# Nanobody substitutions against a Halobacillus yeomjeoni endospore appendage protein

The target was an endospore appendages core domain-containing protein from Halobacillus yeomjeoni, possibly a single domain of it. The site consisted mainly of β-strands, with adjoining loops. All structures and binding effects described here were computed, and none was measured in a laboratory.

Target sequence: MSSCSANGSSDICGNFRLPCNSGLIDIFNIVGNKKKATGSITIFFDTGCSDHLQIVIEDSKNCQLVFTVNEGSTRTLVVDDFVKIQLSCPHCSNLKPCVGKYCLDYKLKAIKKEYYY

Starting nanobody: QVQLAETGGGLVQPGGARTLSCAASESIRSFPLLGWYRQAPGKPRELVAEINRIDVTRYGDSLKGRFTISRDNAANTVNLQMNNLAPEDTALYYCNALRIRRGEIYNYWGQGTQVTVSS

Residues are numbered sequentially along each chain, without an antibody numbering scheme. In the starting model, the nanobody's CDR2 lay along the target stretch from Gln64 to Asn70, CDR1 rested on target Val66, and CDR3 reached target Leu24, Val56 and Gln64. Each candidate was made from and compared with the current lead, initially the starting nanobody. All substitutions were in the binder.

## 1. R58M and I100D

Predicted affinity decreased sharply with R58M and I100D. In CDR2, Arg58 had packed against target His52 and Thr68 and hydrogen-bonded to Thr68 and Asn70, bonds that methionine is poorly equipped to make. In CDR3, aspartate put a charge where Ile100 had met target Leu24, Val56 and Gln64. Either change could explain why no reliable complex was modelled.

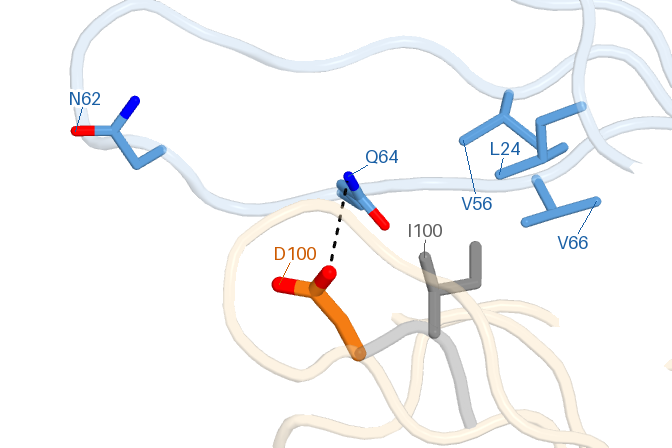
I100D near target Leu24, Val56 and Gln64, with the old side chain gray, the new one orange and target residues blue. Each close-up shows one of several predicted models, with close polar atoms joined by dashes; the description keeps to bonds found in a majority of the models.

## 2. N52D and L98F

The calculation strongly disfavored N52D with L98F. Asn52 in CDR2 had hydrogen-bonded to the backbone of target Val66, and aspartate lacks its amide donor. Leu98 in CDR3 had only grazed target Gln54, and phenylalanine added bulk there. The binding position became uncertain, so neither effect could be confirmed.

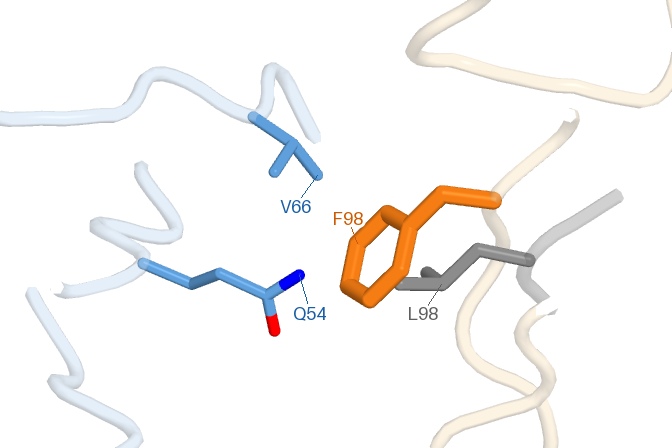
L98F beside target Gln54 and Val66.

## 3. E50D and L98K

E50D combined with L98K was predicted to be highly damaging, leaving no dependable docking arrangement. The shorter aspartate may have fallen short of target Thr68, the hydrogen-bond partner of Glu50 in CDR2. Lysine may also have been costly, bringing a charge to the margin near target Gln54.

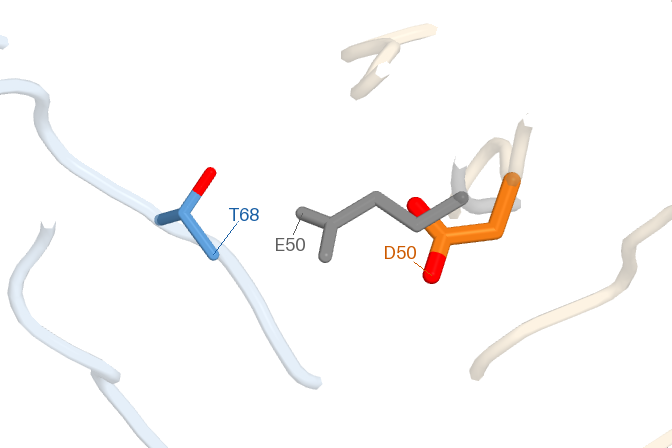
E50D next to target Thr68.

## 4. P32V and I54H

The pair P32V and I54H was expected to hurt binding badly. Pro32 in CDR1 had rested on target Val66, and Ile54 in CDR2 on target Leu65. Valine kept the first position nonpolar, whereas histidine offered a polar ring to a leucine, plausibly a poorer match. The model did not settle on a binding mode.

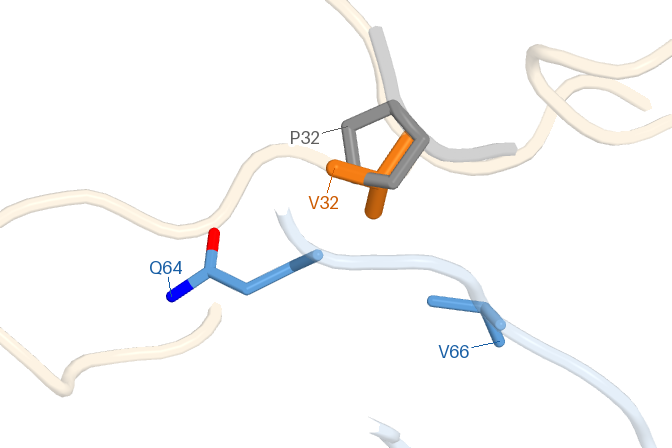
P32V with target Gln64 and Val66.

## 5. N52G and I54P

N52G and I54P produced a large drop in predicted affinity and no credible complex. Glycine removed the side chain that bonded to the target Val66 backbone. Proline replaced the isoleucine lying against target Leu65 and may also have distorted CDR2.

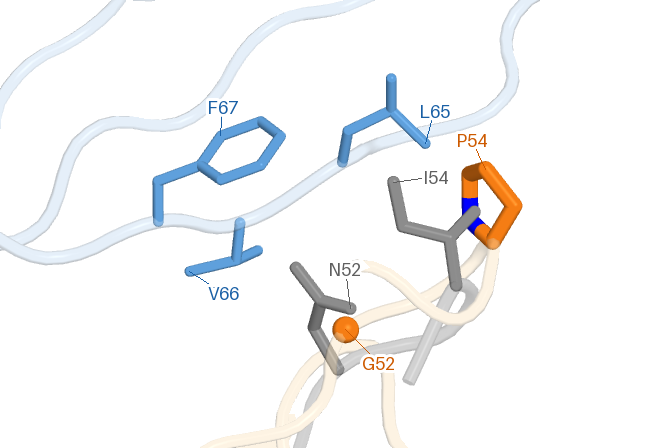
N52G and I54P alongside target Leu65, Val66 and Phe67.

## 6. N52H and R58W

This candidate, carrying N52H and R58W, was heavily disfavored by the calculation and could not be placed with confidence. Both new rings can donate hydrogen bonds, but their shapes may not have suited the bonds that Asn52 made to target Val66 and Arg58 made to target Thr68 and Asn70.

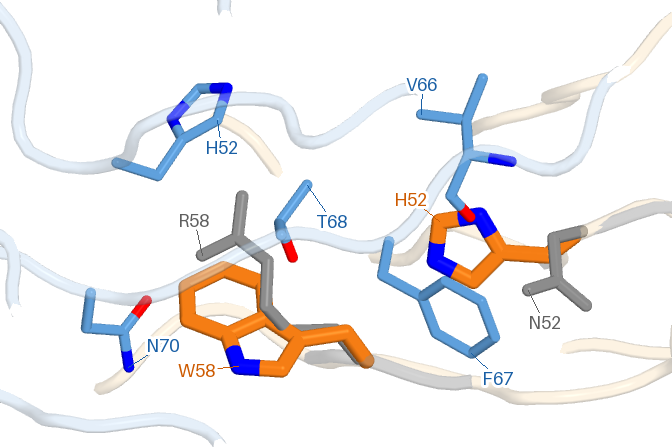
N52H and R58W, overlaid on the current lead's pose, near target His52, Val66, Thr68 and Asn70.

## 7. I54F and I100T

With I54F and I100T, predicted affinity fell steeply. Phenylalanine preserved hydrophobicity opposite target Leu65 but changed the shape presented to it. Threonine kept the branching of Ile100 while offering less nonpolar surface to target Leu24 and Val56. No trustworthy model emerged to distinguish these possible costs.

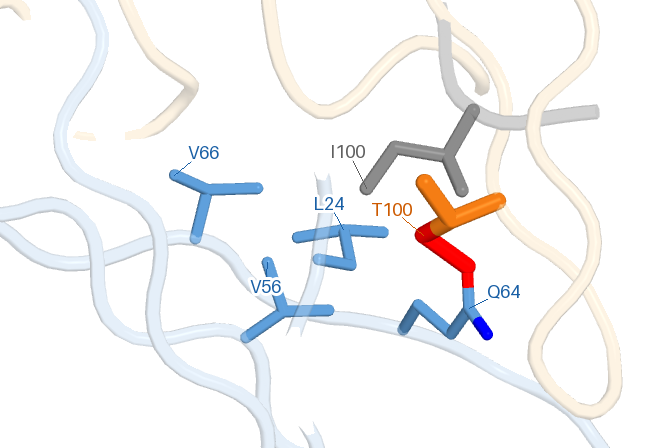
I100T among target Leu24, Val56, Gln64 and Val66.

## 8. I54Y and I105F

I54Y together with I105F was predicted to be severely damaging. Aromatic rings replaced isoleucines that had packed on target leucines, Ile54 on Leu65 and CDR3 Ile105 on Leu24. These contacts may have favored compact aliphatic groups, although the complex was too uncertain to demonstrate crowding.

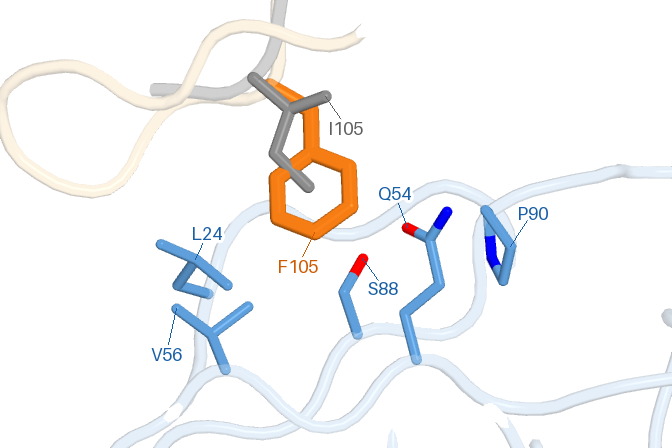
I105F near target Leu24, Gln54 and Val56.

## 9. N52Y and R53F

N52Y and R53F were expected to hurt considerably, and the binding mode was left undefined. Asn52 and its CDR2 neighbor Arg53 had hydrogen-bonded to the target backbone at Val66 and Gln64, respectively. Tyrosine was probably too long to reproduce the first bond, and the phenylalanine side chain could not form the second.

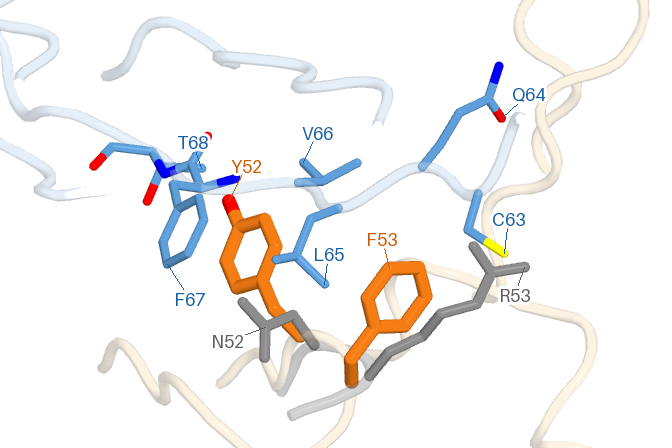
N52Y and R53F, superimposed on the current lead's pose, along target Cys63 to Thr68.

## 10. P32S and I100F

The calculation weighed heavily against P32S with I100F, giving no reliable placement. Serine exchanged the proline ring on target Val66 for a small polar group. Phenylalanine remained hydrophobic but may have fitted less well than Ile100 against target Leu24, Val56 and Gln64.

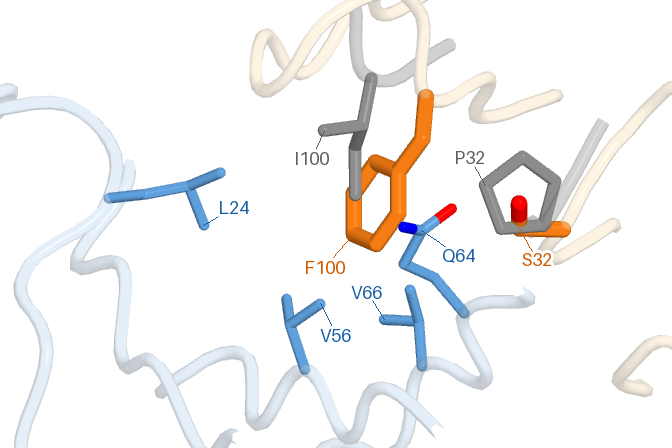
P32S and I100F facing target Leu24, Val56, Gln64 and Val66.

## 11. V56L and I100F

Predicted affinity decreased greatly for V56L with I100F. Binder Val56 in CDR2 had packed on target Phe67, and leucine lengthened it while removing its β-branch. No convincing complex was obtained. The recurrence of I100F cast suspicion on that substitution, but it was not tested alone.

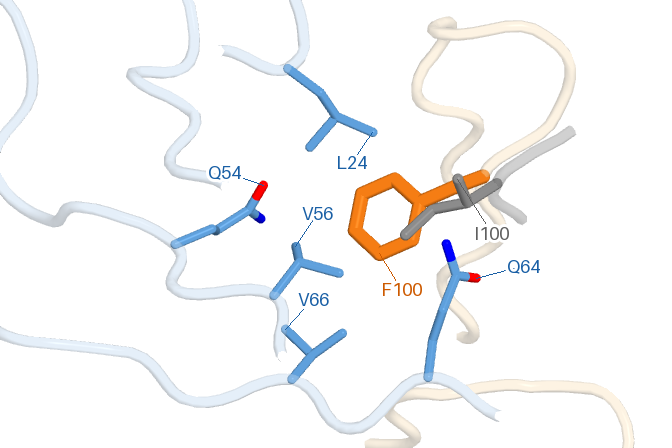
I100F surrounded by target Leu24, Gln54, Val56, Gln64 and Val66.

## 12. P32V and N52M

P32V paired with N52M was predicted to be very damaging. Both original residues had contacted target Val66, Pro32 by packing and Asn52 by a hydrogen bond to its backbone. Methionine could not replace that amide, which may explain why the model found no secure position for the binder.

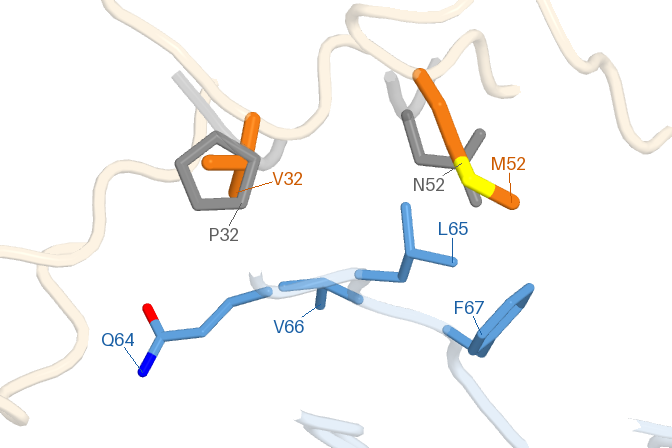
P32V and N52M near target Gln64, Leu65, Val66 and Phe67.

## 13. R53Y and R58N

Predicted affinity increased substantially with R53Y and R58N, and this candidate became the current lead. Tyr53 retained the hydrogen bond to the target Gln64 backbone and added packing against Gln64 and Leu65. Asn58 kept the bonds to target Thr68 and Asn70 but gave up the arginine's packing on His52 and Thr68.

The framework also engaged: binder Tyr37 packed against and hydrogen-bonded to target His52, and the binder Leu47 backbone bonded to target Asp51. Ile100 lost its contact with target Leu24. The shorter residue at position 58 may have let the framework approach, but the contributions of the two substitutions could not be separated.

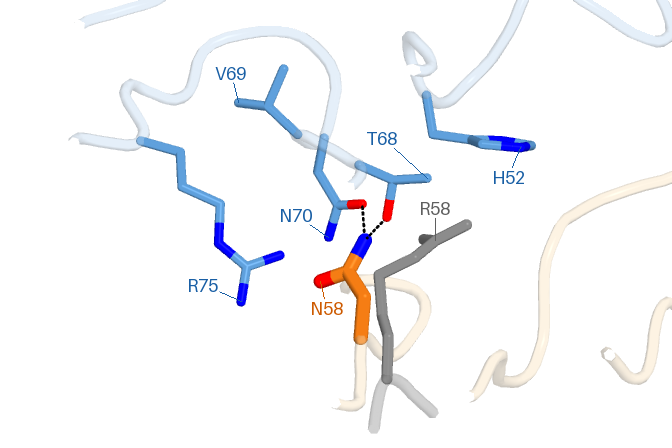
R58N with target His52, Thr68, Asn70 and Arg75.

## 14. P32H and Y59L

P32H with Y59L was disfavored by the calculation, and the current lead was kept. His32 packed on target Gln64, which proline had only brushed. In CDR2, however, Leu59 lost the hydrogen bond that the Tyr59 backbone had made to target Asn70.

The interface appeared to shift. Binder Leu47 left target Asp51 and His52 for Thr68, and binder Glu50 gained a bond to the target Thr68 backbone and a salt bridge with Arg75. Asn52 lost its bond to target Val66. The losses presumably outweighed the gains.

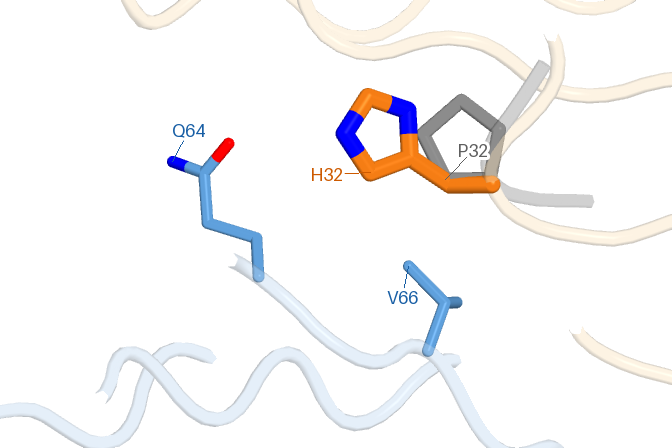
P32H beside target Gln64 and Val66.

## 15. P32A and E104K

P32A and E104K were predicted to be advantageous, and both were carried forward. Ala32 made only marginal contact with target Val66, much as proline had in the current lead. Position 104 in CDR3 had no persistent target contact as either glutamate or lysine. The contacts therefore did not explain the gain.

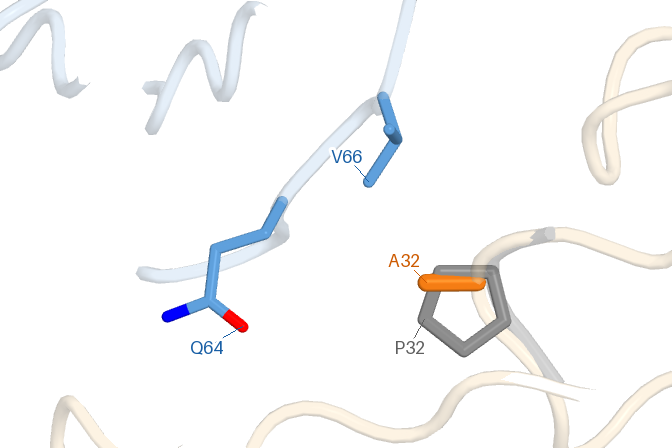
P32A near target Gln64 and Val66.

## 16. E50V and V56T

The substitutions E50V and V56T were expected to help binding and entered the current lead. Val50 kept the packing on target Thr68 without the glutamate's hydrogen bond, so that bond was evidently dispensable here. Removing a charge from the interface may have compensated for it. Thr56, similar in shape to valine, still packed on target Phe67.

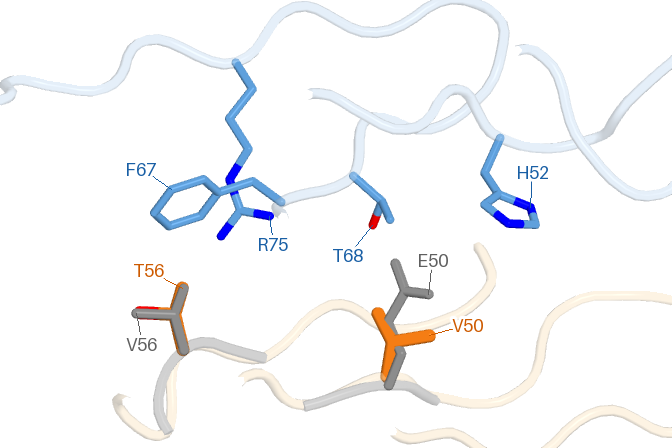
E50V and V56T near target His52, Phe67, Thr68 and Arg75.

## 17. N52L and I100N

N52L with I100N caused a major decrease in predicted affinity, with no well-defined complex. Asn52 had packed on target Leu65 while bonding to the Val66 backbone, and leucine could supply only the packing. Asparagine at position 100 placed a polar group where isoleucine had lain against target Val56 and Gln64.

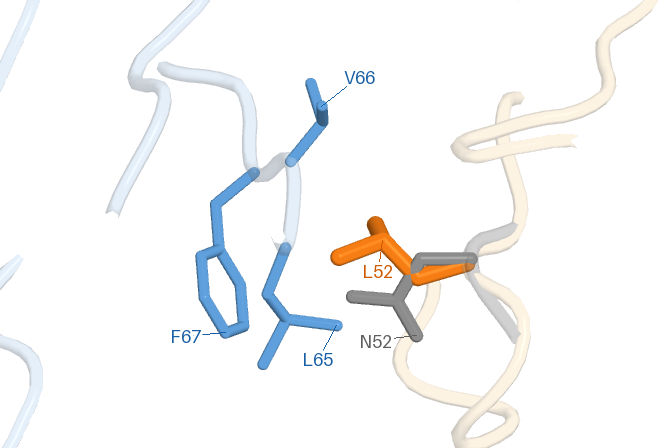
N52L, overlaid on the current lead's pose, beside target Leu65, Val66 and Phe67.

## 18. N52V and Y53M

The calculation strongly disfavored N52V and Y53M, and the binder's position was unresolved. Neither new side chain could donate a hydrogen bond to the target backbone at Val66 or Gln64. Methionine also lacked the ring that had packed on target Gln64 and Leu65, a possible further cost.

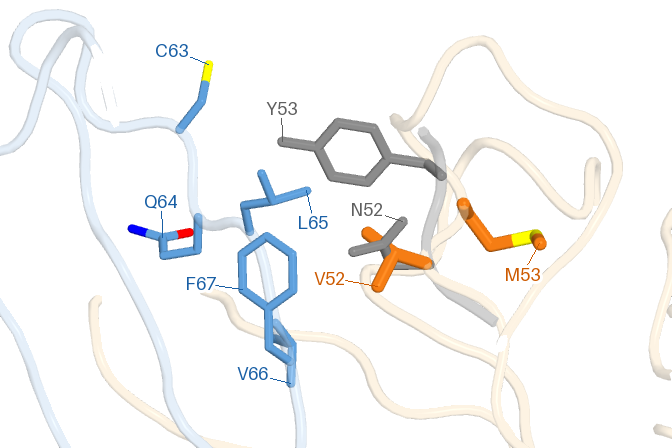
N52V and Y53M, superimposed on the current lead's pose, along target Cys63 to Phe67.

## Best design and target preferences

Candidate 16 was the best overall, combining P32A, E50V, R53Y, V56T, R58N and E104K. Its interface was modelled with confidence, and its predicted affinity was far above that of the starting nanobody.

Final nanobody: QVQLAETGGGLVQPGGARTLSCAASESIRSFALLGWYRQAPGKPRELVAVINYIDTTNYGDSLKGRFTISRDNAANTVNLQMNNLAPEDTALYYCNALRIRRGKIYNYWGQGTQVTVSS

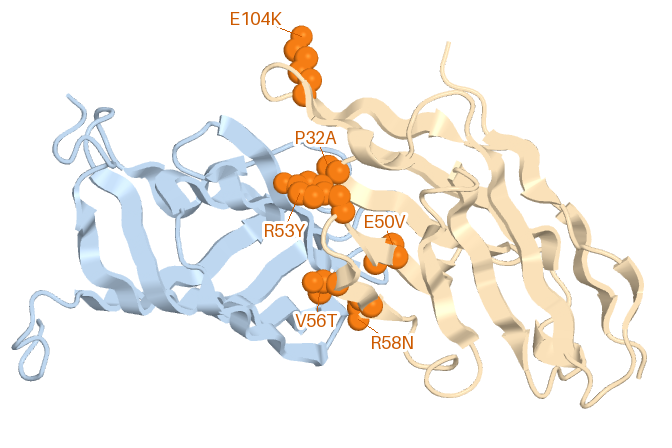
The final complex, with the target pale blue, the binder pale orange and side chains differing from the start shown as orange spheres.

The predictions favored a CDR2 that followed the target strand from Gln64 to Asn70. Binder Asn52 and Tyr53 bonded to the target backbone and packed on Leu65, while the short polar Asn58 bonded to Thr68 and Asn70. Compact branched side chains suited binder positions 50, 54 and 56, opposite target Thr68, Leu65 and Phe67. Alanine was accommodated at position 32.

Aliphatic residues covered the neighboring surface, with binder Leu33 on target Val66, Ile100 on Val56 and Gln64, and Ile105 on Leu24. The framework extended the interface through binder Tyr37 and Leu47 at target His52, and Tyr37 and Trp109 at target His91. Binder Glu46 remained near the like-charged target Asp51, an untested liability.

Because substitutions came in pairs, individual preferences remained inferences. Even so, every candidate that replaced Asn52, Ile54 or Ile100 was strongly disfavored. The predictions thus favored keeping these residues, preserving hydrogen bonds to the target strand, and avoiding charged or aromatic replacements for the interface isoleucines.